Mutating a minibinder against a GxxExxY protein

An arginine on a strand near the target's C-terminus marks this binding site, offering a charged side chain between two isoleucines and a backbone available for pairing. The target is a GxxExxY protein from Candidatus Falkowbacteria bacterium RIFOXYC2_FULL_36_12, possibly a single domain of it, and the binder has 63 residues. All structures and binding effects here are inferred by computation, and none has been observed in an experiment.

Target sequence: MGIVITKLQKTTKDYENMSVDKLIYKDLSYVLNGIVFQVFKYHGPGYREKTYCQSLGKLLKQNNISFEEQYKVPLTLYSEKLSNRYFDFIIDDKIVIEVKVGKRLYQKDFDQVTEYLKLSGYKLGLLVLFGSEKADIYRILNNI

Starting binder sequence: MREIVKVSVFARDSNGQLYFFKLEADAEEPLGQLAREAAETGDPELIDELLERAEERVEEASQ

This is the structural model for those sequences.
Amino acid sequence: MGIVITKLQKTTKDYENMSVDKLIYKDLSYVLNGIVFQVFKYHGPGYREKTYCQSLGKLLKQNNISFEEQYKVPLTLYSEKLSNRYFDFIIDDKIVIEVKVGKRLYQKDFDQVTEYLKLSGYKLGLLVLFGSEKADIYRILNNI
Amino acid sequence: MREIVKVSVFARDSNGQLYFFKLEADAEEPLGQLAREAAETGDPELIDELLERAEERVEEASQ
């Protein structure tokens, strides 16, 4: 008994303003999106995840953005057993970034980020796919 | 009679921003009704409103 909202097509002329002022970490996430697109523009497709992550880290430093790499989710003592996974970045102790390279994202990728947000308490994750033609960035909201 | 819905939301807002989240809502509360109507109609304004409310709820719940 689930209701699933999937992709919906929009024309650029039908919308002027989503209320962007209400986005969680609006300014930081805007800068992060730009950095992701710069990395893809510079490298193009076909590189390993490590290559894209190294360039992301360099641009984060250049933009004076605080971050941790290869971040282990800091959970309660009891929950620590469930979180032996590392995220690629935690930005300014606010935004988790997970990077994938490949043709597509799978449901398990979304679920994994969602679960770690829930367990860690972070509000927002960016799941980034460096694909064959473009970079995609999903805002993943902590459970609501 | 109250009904709770659990849904996975994949959406794109009017600015092209992609989203994913899991929504658990009473089917009769405003957020549950909004999610249902947005899914049924595909109305861009309802989708934008849904995403806005999702952002607000996450911020409130995580305080």
């Amino acid at each position: 008994m689930g209701i699933v909202i999937t992709k919906l097509q929009k024309t650029t002329k039908d919308y002027e303003n989503m209320s962007v002022d209400k986005l969680i970490y609006k300014d930081l996430s805007y800068v992060l999106n730009g950095i992701v697109f710069q990395v893809f523009k510079y490298h193009g497709p076909g590189y390993r995840e490590k290559t894209y992550c190294q360039s992301l880290g360099k641009l984060l430093k250049q933009n004076n953005i605080s971050f941790e790499e290869q971040y282990k989710v800091p959970l309660t003592l009891y929950s620590e057993k469930l979180s032996n996974r590392y995220f690629d970045f935690i930005i300014d102790d606010k935004i988790v970034i997970e990077v994938k390279v490949g043709k597509r994202l799978y449901q398990k990728d979304f679920d994994q980020v969602t679960e770690y947000l829930k367990l860690s308490g972070y509000k927002l994750g960016l799941l980034v796919l460096f694909g064959s033609e473009k970079a995609d960035i999903y805002r993943i909201l902590n459970n609501i | 009679m109250r009904e709770i819905v659990k849904v996975s939301v994949f959406a794109r807002d009017s600015n092209g921003q992609l989203y994913f989240f899991k929504l658990e809502a009473d089917a009769e509360e405003p957020l549950g009704q909004l999610a249902r109507e947005a899914a049924e109609t595909g109305d861009p304004e309802l989708i934008d409103e849904l995403l806005e409310r999702a952002e607000e709820r996450v911020e409130e719940a995580s305080q």

That arginine is the target's R139. The binder's second strand runs alongside it, pairing backbone to backbone with target R139 and L141, while the binder's second helix lies across target K22, L23, I24 and the terminal I144. Each trial adds mutations to the parent sequence, meaning the best design so far, and is compared with it.

1. For the binder in complex with the target, S14E with G42D is predicted to be a strongly affinity-reducing change. Both positions are in binder loops: S14 only grazes target K10, and G42 makes no lasting contact. The variant cannot be placed reliably on the target. Added negative charge or the loss of a flexible glycine could be responsible, but the contacts offer no explanation.

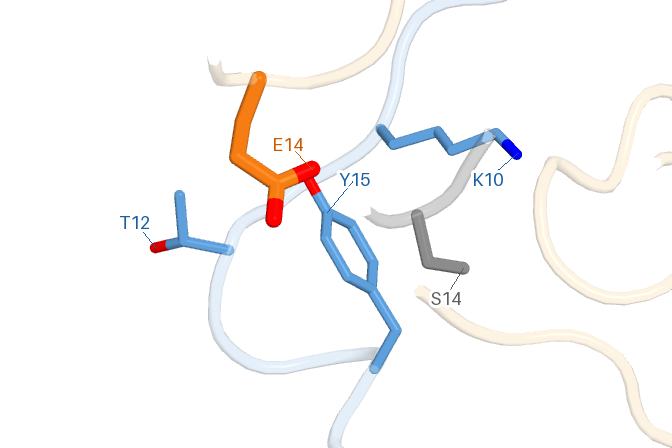
Binder mutation S14E near target K10, T12 and Y15, with the old side chain in gray, the new one in orange and target residues in blue. Each close-up shows one of several predicted models, with close polar atoms joined by dashes; a bond that most other predictions lack is treated as absent in the text.

2. The binder bearing V5R and E55D is expected to engage the target far less tightly than the parent sequence does. On the binder's first strand, V5 just brushes target I3. On its second helix, E55 rests against target L23, I24 and L141, hydrogen-bonds to the I24 backbone and forms a salt bridge with R139. No dependable binding mode emerges for the variant. Aspartate keeps the charge but may be too short to reach these partners, although V5R could also contribute.

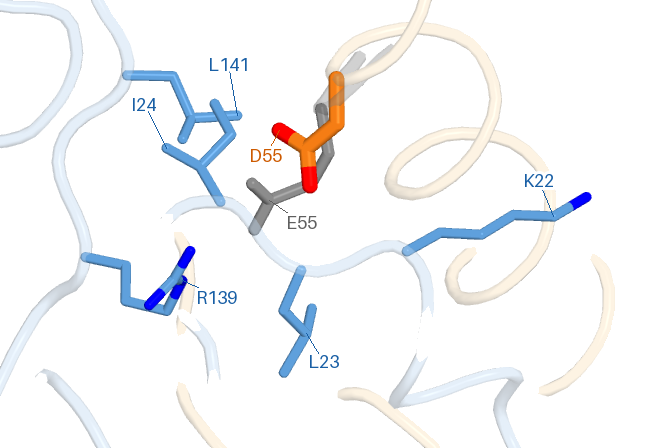
Binder mutation E55D among target K22, L23, I24, R139 and L141.

3. With F10Y and E59L, the computed affinity is higher than that of the parent sequence. On the binder's first strand, F10 lies against target Q107 and F110; tyrosine keeps the F110 contact and adds a hydrogen bond to Q107. On the second helix, E59 only skims target I24 and K123, whereas leucine settles against K22 and I24. Both the new hydrogen bond and the added nonpolar contact plausibly help, though their shares are unknown. This variant becomes the parent sequence.

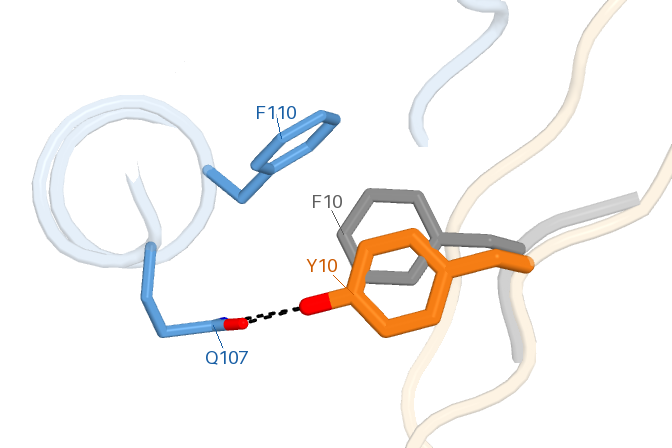
Binder mutation F10Y beside target Q107 and F110.

4. The pair V7N and F21L is modelled as a change that greatly reduces affinity. Binder V7, on the first strand, has no persistent target contact, while F21, on the second, leans on target L141. The variant's position on the target is uncertain. Leucine may cover L141 less well than the aromatic ring, and asparagine is a poorer strand former than valine, so either mutation could be at fault.

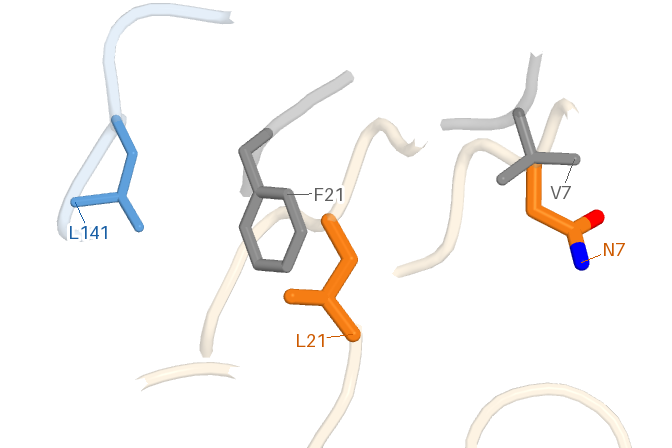
Binder mutations F21L and V7N, shown with target L141.

5. Carrying E45Y and R53L, the binder is predicted to hold the target much less tightly than the parent sequence does. Both residues belong to the binder's second helix, and neither touches the target consistently. The variant has no trustworthy placement, which the contacts do not account for. Exchanging two charged residues for hydrophobic ones might disturb the binder itself.

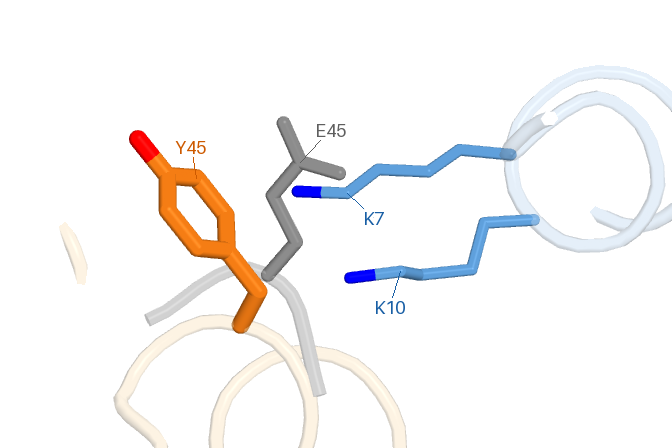
Binder mutation E45Y, shown with target K7 and K10.

6. The affinity of the L18W and E55D variant appears, by computation, far lower than that of the parent sequence. Binder L18 sits on the second strand, with its side chain against target D136 and Y138 and its backbone bonded to R139. Tryptophan may be too bulky here, while aspartate again shortens the link from binder position 55 to R139. The modelling finds no convincing complex. E55D has now appeared in two large predicted losses, but never alone.

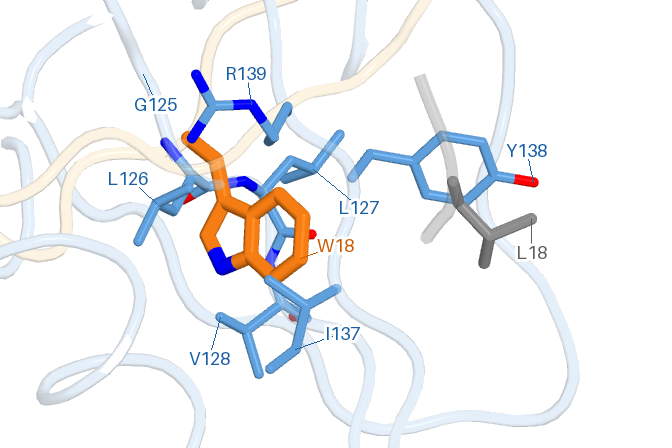
Binder mutation L18W near target L126, I137, Y138 and R139.

7. Together, Y10H and A54G amount to a large predicted loss of affinity. Binder Y10 hydrogen-bonds to target Q107 and contacts F110, while A54, in the second helix, lightly touches target L141. How the variant would sit is unresolved. Histidine offers a smaller, more polar ring to F110, and glycine tends to destabilize helices, so both are plausible causes.

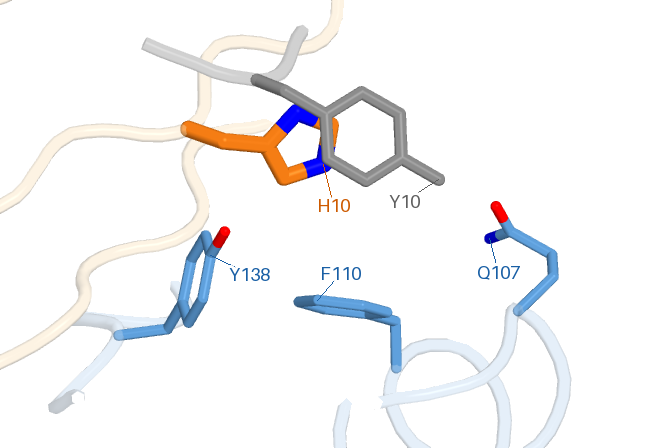
Binder mutation Y10H with target Q107, F110 and Y138.

8. The binder with L18M and E55Q is computed to engage the target less tightly than the parent sequence does. Methionine retains the leucine's contacts with target D136 and Y138, and the backbone pairing with R139. Glutamine still meets target L23, I24 and L141 and bonds to the I24 backbone, but the salt bridge to R139 becomes an ordinary hydrogen bond. This suggests that charge matters at binder position 55 even when length is preserved, though methionine may carry a cost too.

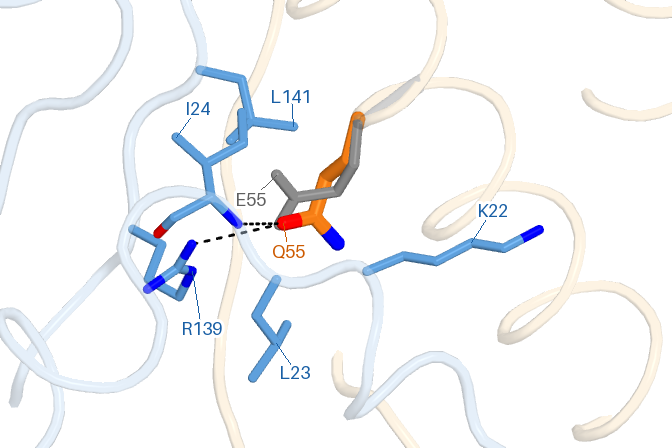
Binder mutation E55Q alongside target K22, L23, I24, R139 and L141.

9. For Y10I with F20M, the predicted affinity falls far below that of the parent sequence. Both binder rings contact target F110. F20, in the middle of the second strand, also meets target I140 and makes backbone hydrogen bonds to R139 and L141. The variant yields no reliable arrangement. Both replacements are hydrophobic, so the loss may reflect a need for aromatic shape around F110, along with the missing hydroxyl for Q107.

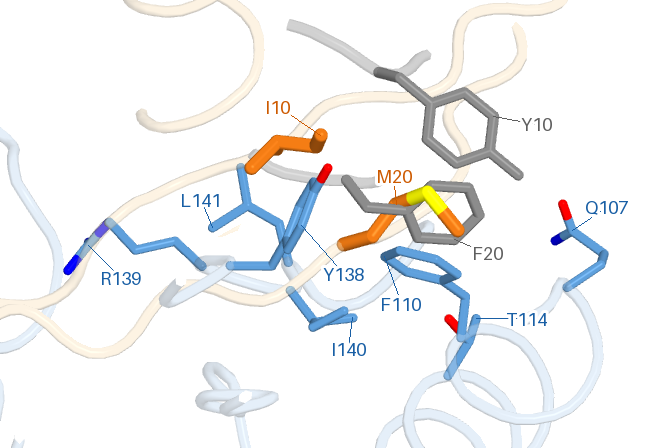
Binder mutations F20M and Y10I around target Q107, F110 and I140.

10. In the modelled complex, Y19L with L46F is a sharply affinity-reducing change. Binder Y19, on the second strand, lies against target R139 and L141, whereas L46, on the second helix, makes no regular target contact. The variant's docking is left in doubt. A flat ring can cover an arginine side chain in a way leucine cannot, though a larger residue at position 46 might also strain the binder's fold.

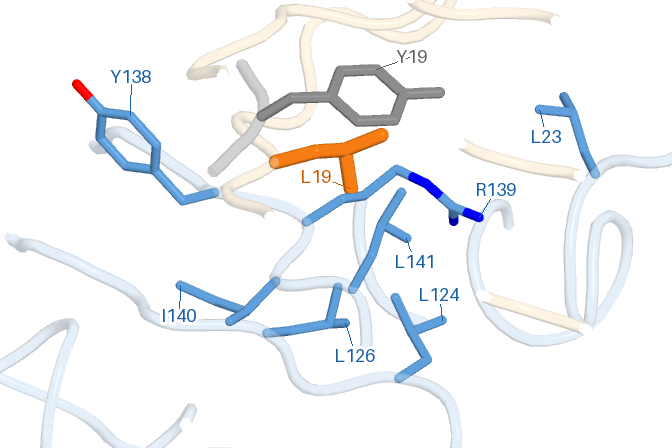
Binder mutation Y19L near target L23, R139 and L141.

11. The binder bearing L18N and E55V is expected to grip the target far more weakly than the parent sequence does. Asparagine puts a short polar group where binder L18 meets target D136 and Y138. Valine can supply neither the salt bridge from binder E55 to target R139 nor its hydrogen bond to the I24 backbone. No credible complex is found, perhaps because the strand and helix lose support together.

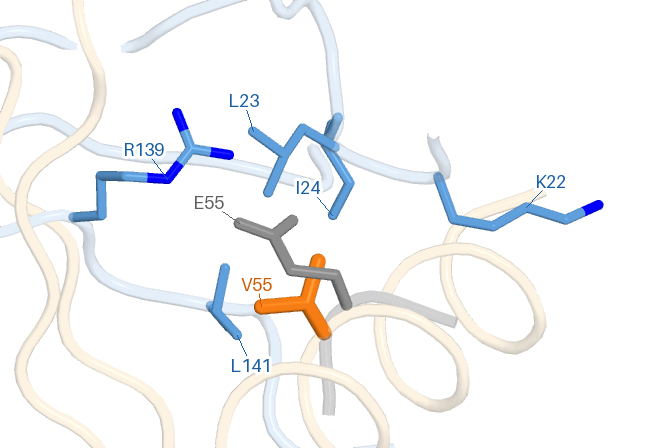
Binder mutation E55V facing target L23, I24, R139 and L141.

12. Compared with the parent sequence, the Y19W and F20N variant has a much lower computed affinity. These neighbors point to opposite faces of the binder's second strand, Y19 toward target R139 and L141, and F20 toward F110 and I140. The variant cannot be positioned with confidence. Asparagine seems a poor match for the hydrophobic pair, and tryptophan, though aromatic, may not fit the space tyrosine occupies.

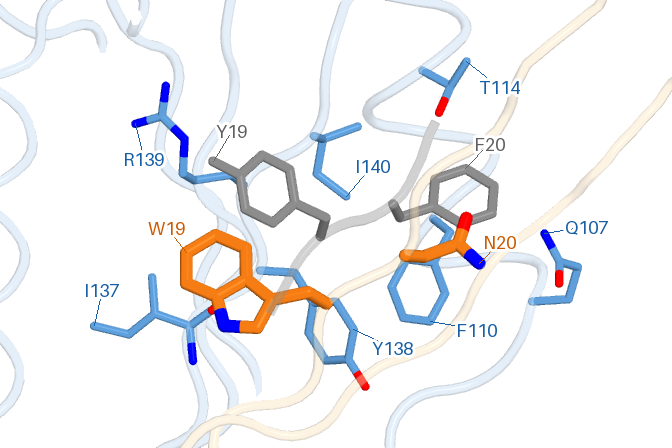
Binder mutations F20N and Y19W with target F110, R139 and I140.

13. The combination of D43G and E56W is predicted to reduce affinity severely. Binder position 43, in a loop, makes no sustained target contact with either residue. On the second helix, E56 rests against target K22, but tryptophan finds no steady partner, and the binder adopts a different orientation. Losing an acid beside that lysine may matter, although one contact hardly explains the rearrangement.

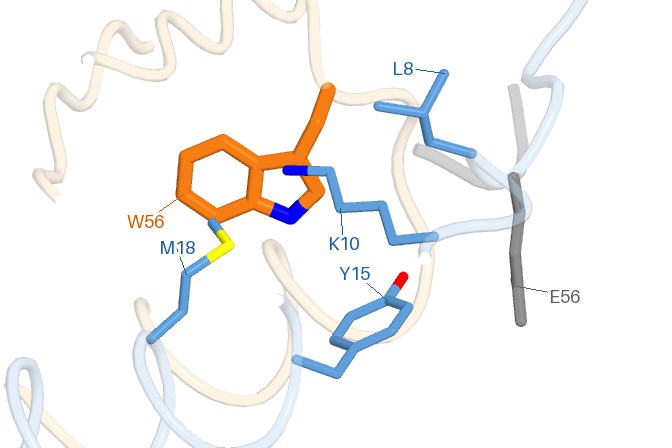
Binder mutation E56W, shown with target L8, K10, Y15 and M18.

14. With Q17Y and L18Y, the binder is modelled as engaging the target much less tightly than the parent sequence does. At the start of the binder's second strand, Q17 hydrogen-bonds to target N33 and the I137 backbone and lies along R139, while L18 meets D136 and Y138. The variant has no well-defined binding mode. Tyrosine lacks the glutamine's amide, and two adjacent large rings may crowd the paired strands.

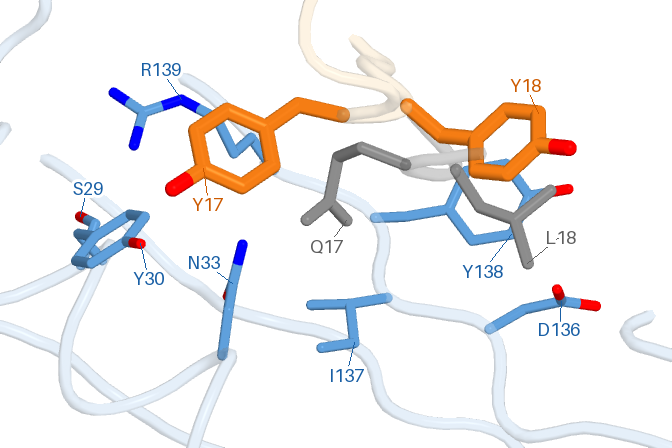
Binder mutations L18Y and Q17Y near target N33, D136, I137, Y138 and R139.

15. The expected affinity of the F20D and E52D variant is far below that of the parent sequence. Binder E52, on the second helix, has no stable target contact in the parent sequence, whereas F20 lies against target F110 and I140. The modelling does not settle on a complex. Placing a charge against these nonpolar residues is the likelier cause, in keeping with the losses in the other trials that remove this ring.

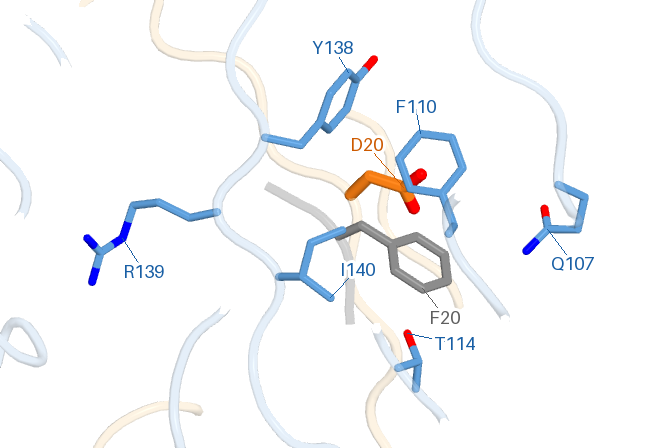
Binder mutation F20D beside target F110, T114 and I140.

16. For the binder on its target, E49A with E52Q is predicted to be an affinity-enhancing change. Neither glutamate, both on the second helix, has a steady target contact. A49 likewise makes none, and Q52 only brushes target L23. Elsewhere, binder A54 gains contact with target I144 and V58 with L141, while E55 stops resting against I24 and V58 leaves N142. Removing two negative charges may let the helix settle differently, but the contacts give no clear cause. Both mutations are carried forward.

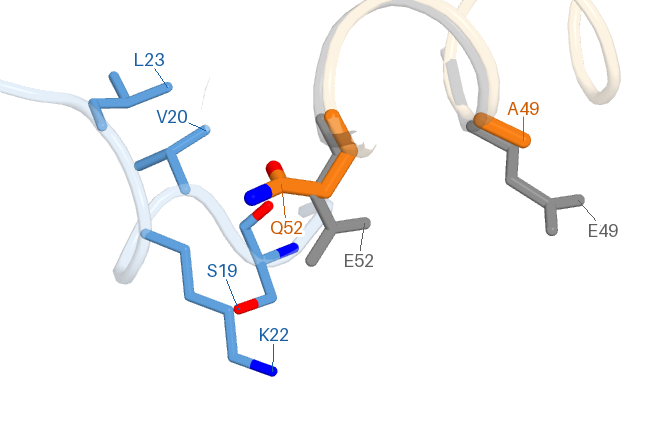
Binder mutations E52Q and E49A near target S19, V20, K22 and L23.

The best design overall comes from trial 16 and carries F10Y, E49A, E52Q and E59L. Its interface is modelled with confidence, and it is predicted to bind far better than the starting design.

Final binder sequence: MREIVKVSVYARDSNGQLYFFKLEADAEEPLGQLAREAAETGDPELIDALLQRAEERVLEASQ

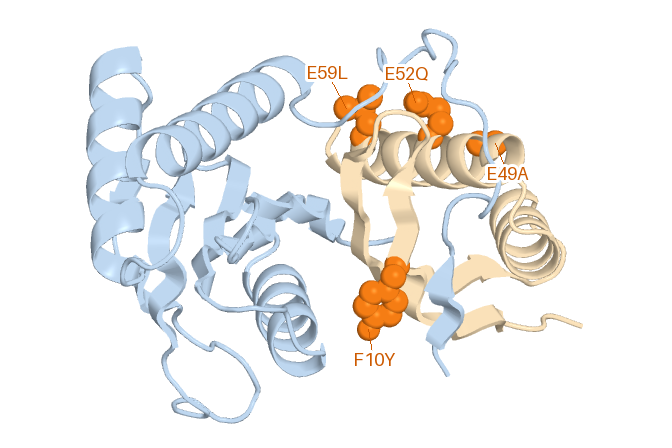
The whole final complex, with the target in pale blue, the binder in pale orange and the side chains that differ from the start as orange spheres.

Because every trial changes two residues, the preference at any one position is an inference. The predictions favor a binder strand that pairs with target R139 and L141. Along it, they favor an amide at binder position 17 for the target's I137 backbone, leucine at 18 against D136 and Y138, tyrosine at 19 over R139, and phenylalanines at 20 for F110 and I140 and at 21 for L141 and I144. On the neighboring strand, tyrosine at 10 serves both target F110 and Q107.

On the binder's helix, the predictions favor a full-length glutamate at 55, reaching target R139 and the I24 backbone, with nonpolar V58 and L59 beside target I24. Neutral A49 and Q52 are favored as a pair. The changes to avoid, by the same predictions, are removing the aromatic rings, enlarging positions 17 to 19, putting polar residues against target F110 and I140, and shortening or neutralizing binder E55. Positions with little target contact also call for care, since mutations confined to them can bring large predicted losses.